Our target was the bacterial GlcG protein: MSITLEQAQTVVTAALAHGTEQGFNPLTVAVLDPGGALVALARQDGSGNLRPDLAVAKAYGVLALGMTNRAIAARAADSPEFFTSVATLAGGRILSVPGGVFVRDGDGRLLGAVGVTGDASLNDEAAAVAGIRAAGLVPVTGAE

We started from this minibinder: NILKEEYKDYYEFMADFLEEEIKDTKKALKTRKFKSDESKGDFEDELESLEKQYKSIKKILDN

Predicted starting complex, target first:
Amino acid sequence: MSITLEQAQTVVTAALAHGTEQGFNPLTVAVLDPGGALVALARQDGSGNLRPDLAVAKAYGVLALGMTNRAIAARAADSPEFFTSVATLAGGRILSVPGGVFVRDGDGRLLGAVGVTGDASLNDEAAAVAGIRAAGLVPVTGAE
Amino acid sequence: NILKEEYKDYYEFMADFLEEEIKDTKKALKTRKFKSDESKGDFEDELESLEKQYKSIKKILDN
Repeated sequence: MSITLEQAQTVVTAALAHGTEQGFNPLTVAVLDPGGALVALARQDGSGNLRPDLAVAKAYGVLALGMTNRAIAARAADSPEFFTSVATLAGGRILSVPGGVFVRDGDGRLLGAVGVTGDASLNDEAAAVAGIRAAGLVPVTGAE
Repeated sequence: NILKEEYKDYYEFMADFLEEEIKDTKKALKTRKFKSDESKGDFEDELESLEKQYKSIKKILDN
């Protein structure tokens, strides 16, 4: 089971709409399947050219480690050398701040992950959550 | 806990990234209308987490 392109496009559109509605800085949103492959990405006008890599890294990191971004953040604060080694092995595709959110269906099956970057990390996370919910899917942040 | 030289560029990247995250979190605390004291507290806790990570990285870089 994998997030569909139609679901991913809904996530992207709704996450960006949330950011506009809340007045966030320009966002970039990436949606990955369970294997970490890119399904959809959009970069708002004014979101910098590094932002796609950051959005992917937020989503990839939760999938690769099987951990929420909040748990990754705690690990990075406690063990920065180990975290850096793991992130380097992942080709830099792990970030230790909120904004990467697991996507599950109503039966609890993992469908992928969403990464958002552009504003404060908790604002990025809120946009991801809004996008996932708009697609009728279940976000998992570690705050539930 | 031995710092490897090939990781120095990653530490420098993370320091810059965390500085921007701290800046953005501080801006949100000053400008956002929070739904609750709990929601504002989440941002304050995040700022503390970011600052802890930043200090750890800077300590490594300054050695």

Every structure and binding outcome here was computed rather than measured.

Our first step made F17L and Q53W, and the variant showed far poorer predicted binding than the reference, our best design so far. The binder's F17, in helix 1, had rested against target L54, L95 and V97, while its Q53, in helix 2, had hydrogen-bonded to target S96. The variant could not be placed reliably, so we kept the starting design.

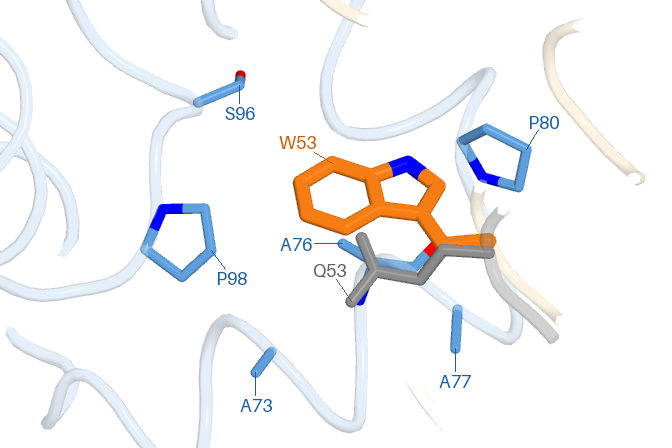
Q53W near target A77, P80 and S96, with the old side chain gray, the new one orange and target residues blue. Only one of the repeated predictions is pictured each time, with dashes for its possible hydrogen bonds; only those that persist from model to model count as bonds in the text.

When we introduced M14L and F43Y, predicted binding held steady. The new hydroxyl at 43, in helix 2, hydrogen-bonded to target N123, while position 14, in helix 1, only grazed the target either way. Neither edit was kept.

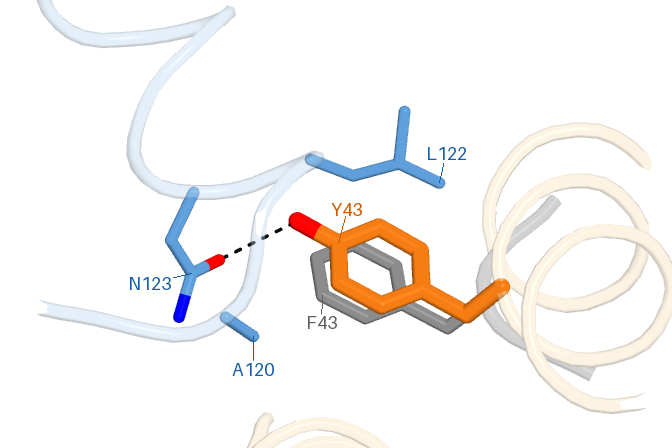
F43Y beside target A120, L122 and N123.

In the R32M and S56Q variant, the modelled interaction was strengthened, and this became the reference. Binder loop residue 32 traded a hydrogen bond to target N123 for packing against it. In helix 2, position 56 stayed against target P80, and Q53 gained contact with target A76. Better packing may have helped, but neither edit could be credited alone.

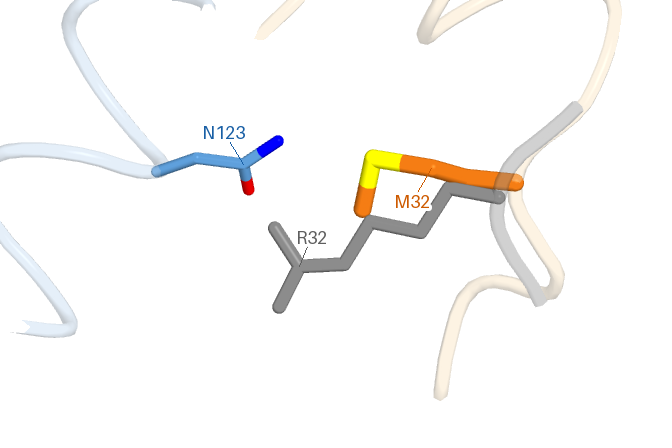
R32M beside target N123.

In terms of predicted binding, F43Y with E46K made the binder far inferior to the reference. Its Y43 again bonded to target N123, but lysine at 46 lost contact with target P98, and binder Q53 lost its hydrogen bonds to target S96. Since F43Y had been tolerated earlier, the lysine was the likelier cause.

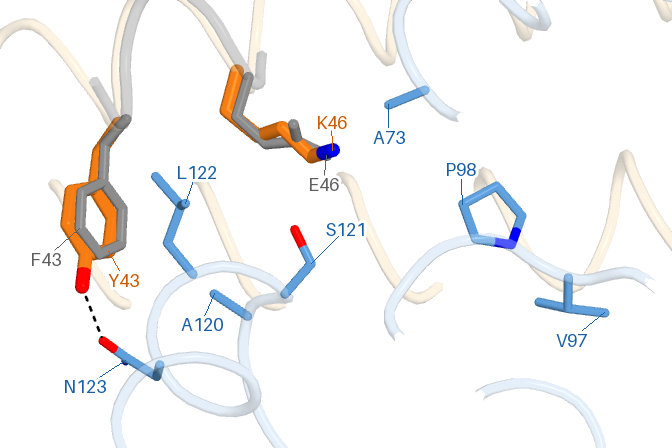
F43Y and E46K near target P98, L122 and N123.

Binding-wise, the Y7E and E21D variant was predicted to be improved, and both helix 1 edits were carried forward. The binder's E21 had sat near the negative target D124; the shorter aspartate hydrogen-bonded to target S121, backbone included, plausibly with less repulsion. Position 7 also shifted from target T88 to T84, so the credit remained uncertain.

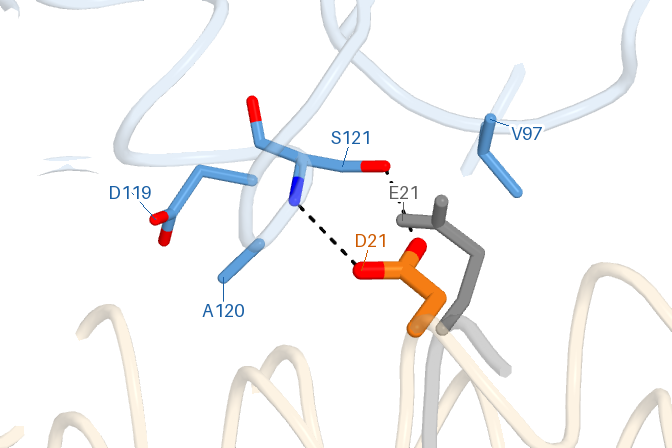
E21D near target D119, A120 and S121.

The F43Y and E46H variant showed better computed binding and became the reference. Histidine kept the packing against target P98 and L122 and added a hydrogen bond to target S121, while tyrosine added one to target N123. The pair apparently gained polar contacts without sacrificing fit.

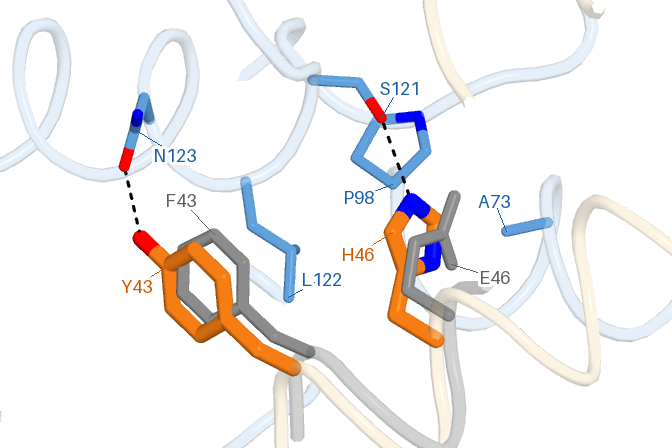
E46H and F43Y near target P98, S121, L122 and N123.

When we introduced F13M and L18F in helix 1, we saw much looser predicted binding. The ring at 13 had covered target L50 and L54, whereas methionine only brushed the surface. Binder F18 settled against target V97, but binder K52 lost its salt bridge to target D78, suggesting a wider disturbance.

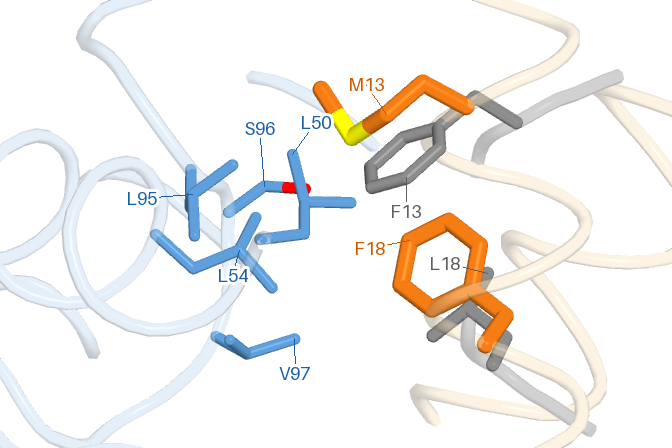
F13M and L18F near target L50, L54 and V97.

In the D42E and I60M variant, the modelled interaction was preserved. In helix 2, either acid at 42 paired with target R70, and methionine at 60 reached target E81 without evident benefit. The reference stood.

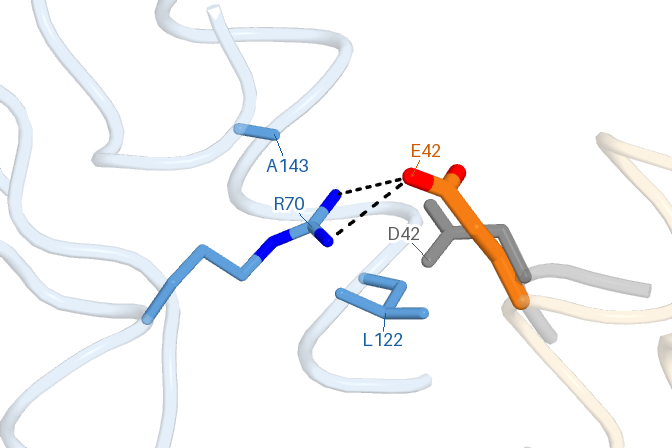
D42E near target R70 and L122.

For predicted binding, D24N with K27R left the binder on par with the reference. Asparagine removed a like-charge pairing with target D119 and stayed against D119 and A120, while arginine, further along helix 1, merely grazed target N25. That repulsion seemed to cost little, and neither edit was kept.

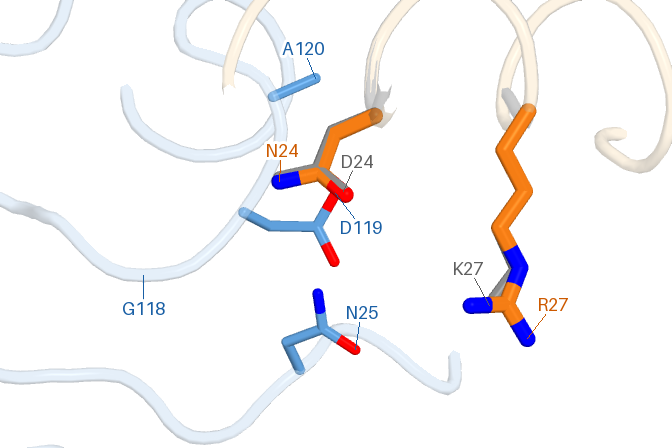
D24N and K27R near target N25, D119 and A120.

Binding-wise, the K8R and D24N variant was unchanged in the prediction and was set aside. Binder position 8 made no lasting target contact either way, so this step again suggested that the charge at 24 mattered little.

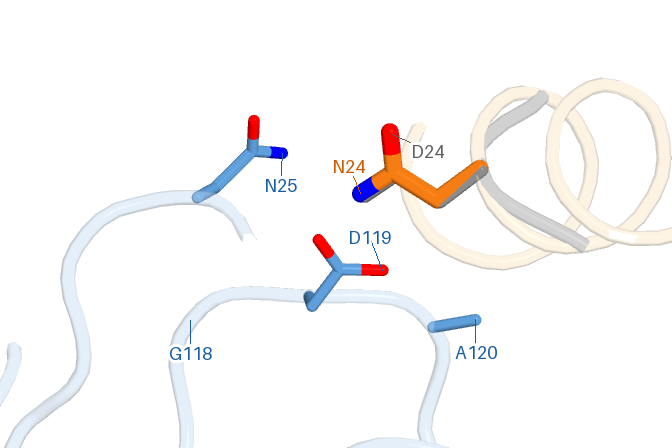
D24N near target D119 and A120.

The D42E and K58M variant showed unchanged computed binding. The salt bridge to target R70 again survived the longer acid, and binder position 58 had no stable contact before or after. We kept the reference.

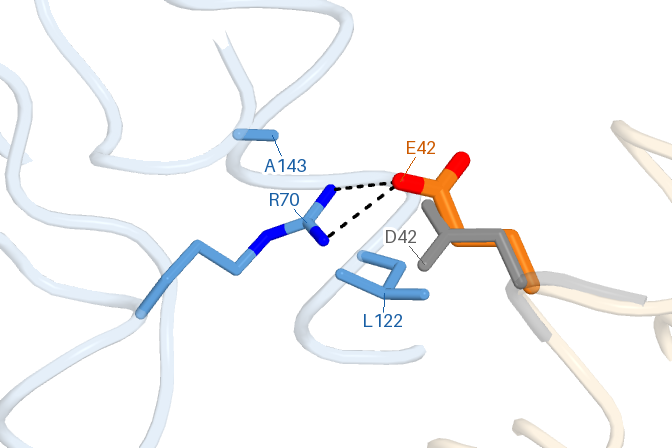
D42E beside target R70, L122 and A143.

When we introduced Y11D and I57T, predicted binding stayed level. Aspartate kept the tyrosine's contact with target T84 and added a hydrogen bond, while the smaller threonine largely withdrew from target P80. These effects may have been minor or may have cancelled; neither edit went forward.

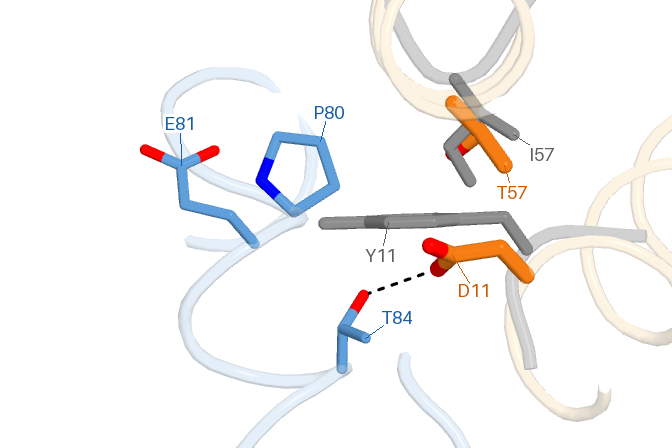
Y11D and I57T near target P80, E81 and T84.

In the L18A and Q53D variant, the modelled interaction was greatly weakened. Glutamine had touched target A76 and hydrogen-bonded to target S96; aspartate, shorter and charged, held on to neither. Binder L18 had only skimmed target V97, though trimming it might also have loosened the binder's own core.

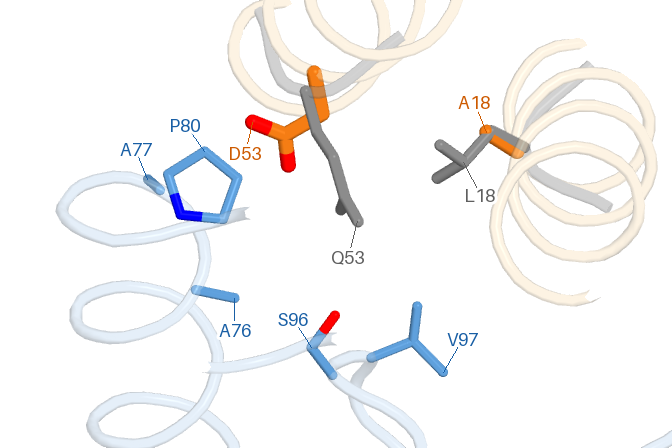
Q53D and L18A near target A76, S96 and V97.

In predicted binding, F17W with Y43F left the binder far below the reference. Tryptophan retained target L54 and V97 but lost L95, and removing the hydroxyl at 43 removed the bond to target N123. An oversized ring, the missing bond, or both could have been responsible.

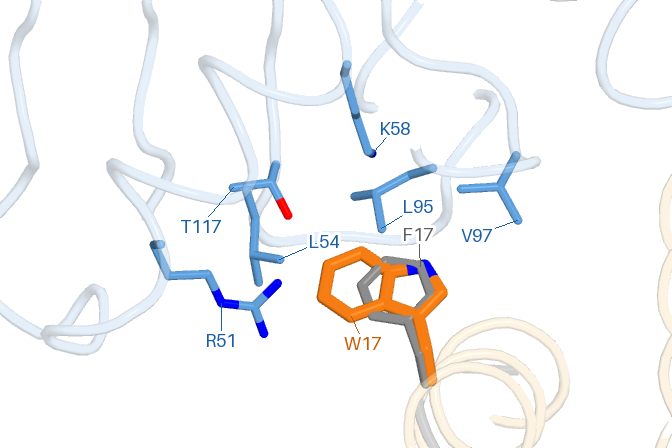
F17W among target L54, L95 and V97.

Binding-wise, the D42W and K52H variant was predicted to be severely impaired. The salt bridges to target R70 and D78 both disappeared, and the replacements made only glancing contact. Binder Q56 and I57 also left target P80, as though helix 2 had lost its anchors.

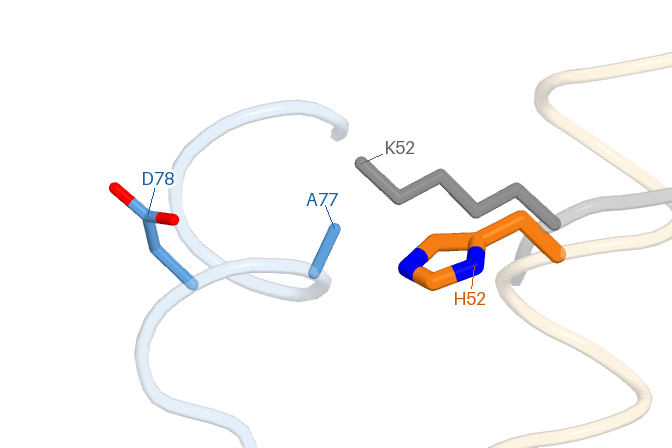
K52H beside target A77 and D78.

The E7Q and D21E variant showed far poorer computed binding. Binder position 7 remained marginal. Glutamate at 21 still bonded to target S121 but brought its charge back near target D124, and the binder's links from D42 to target R70 and from H46 to target S121 were lost. This supported a preference for the shorter acid, without isolating it.

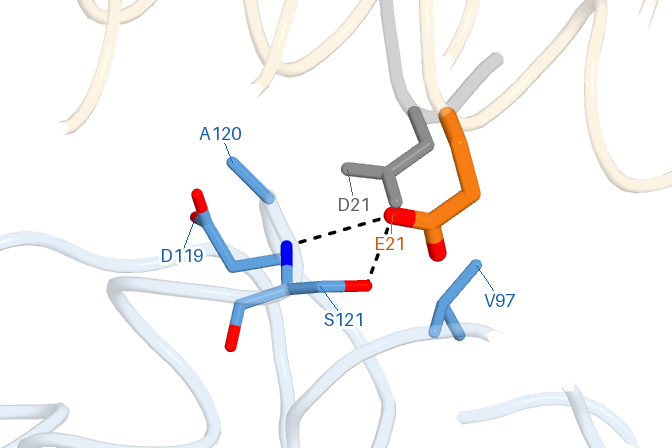
D21E near target D119, A120 and S121.

When we introduced D21H and Q53W, we saw far looser predicted binding. The edits replaced the hydrogen-bonding partners of target S121 and S96 with bulkier rings. As with the earlier tryptophan at 53, no dependable bound arrangement emerged, leaving no new contacts to interpret.

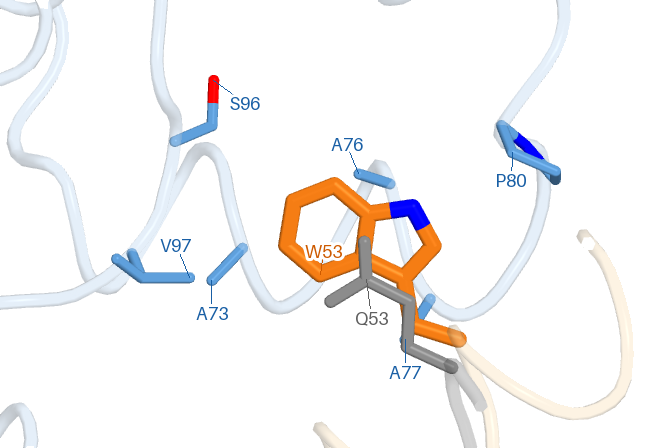
Q53W near target A76, P80 and S96.

In the K52R and Q53K variant, the modelled interaction was greatly weakened. Despite keeping the positive charge, arginine lost contact with target A77 and D78. Lysine at 53 reached the backbone of target S96 but lost its side chain, perhaps because lysine cannot both donate and accept hydrogen bonds as glutamine does.

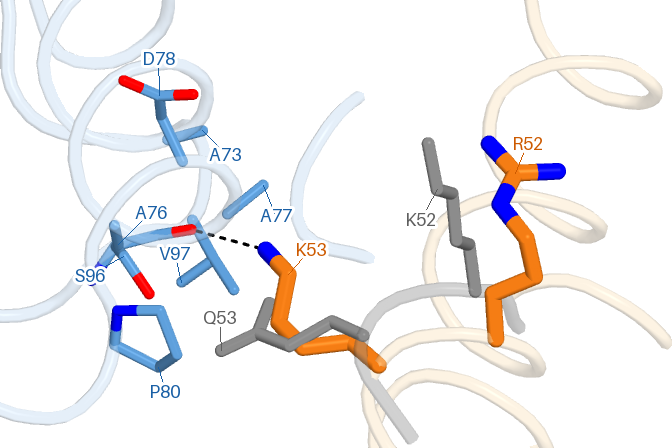
Q53K and K52R near target A77, D78 and S96.

The best design overall carried Y7E, E21D, R32M, F43Y, E46H and S56Q, and was predicted to bind far better than the start: NILKEEEKDYYEFMADFLEEDIKDTKKALKTMKFKSDESKGDYEDHLESLEKQYKQIKKILDN

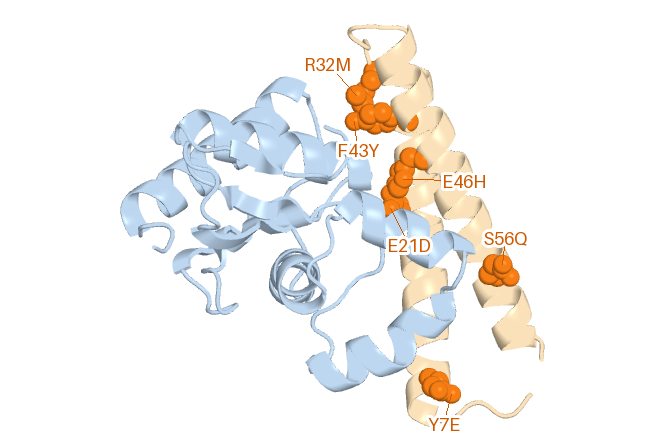
The final complex, with the target pale blue, the binder pale orange and side chains that differ from the start as orange spheres.

So what did this target want from a binder? Along helix 1, the predictions favored aromatic rings on nonpolar surfaces: F13 against target L50 and L54, and F17 against target L54, L95 and V97. Binder Y10, never varied, lay across target F83, T84 and A87. At 21 they favored a short acid that could bond to target S121 while staying clear of target D124.

Along helix 2, they favored glutamine at 53 for target S96, lysine at 52 for target D78, and either acid at 42 for target R70. They also favored polar rings that both packed and hydrogen-bonded: Y43 at target L122 and N123, and H46 at target P98, L122 and S121.

Binder positions 8, 11, 14, 24, 27, 57, 58 and 60 tolerated the edits tried. The predictions argued against replacing binder Q53 or K52, exchanging the phenylalanines at 13 and 17, lengthening the acid at 21, or putting lysine at 46, although each of these lessons was inferred from edits made in pairs.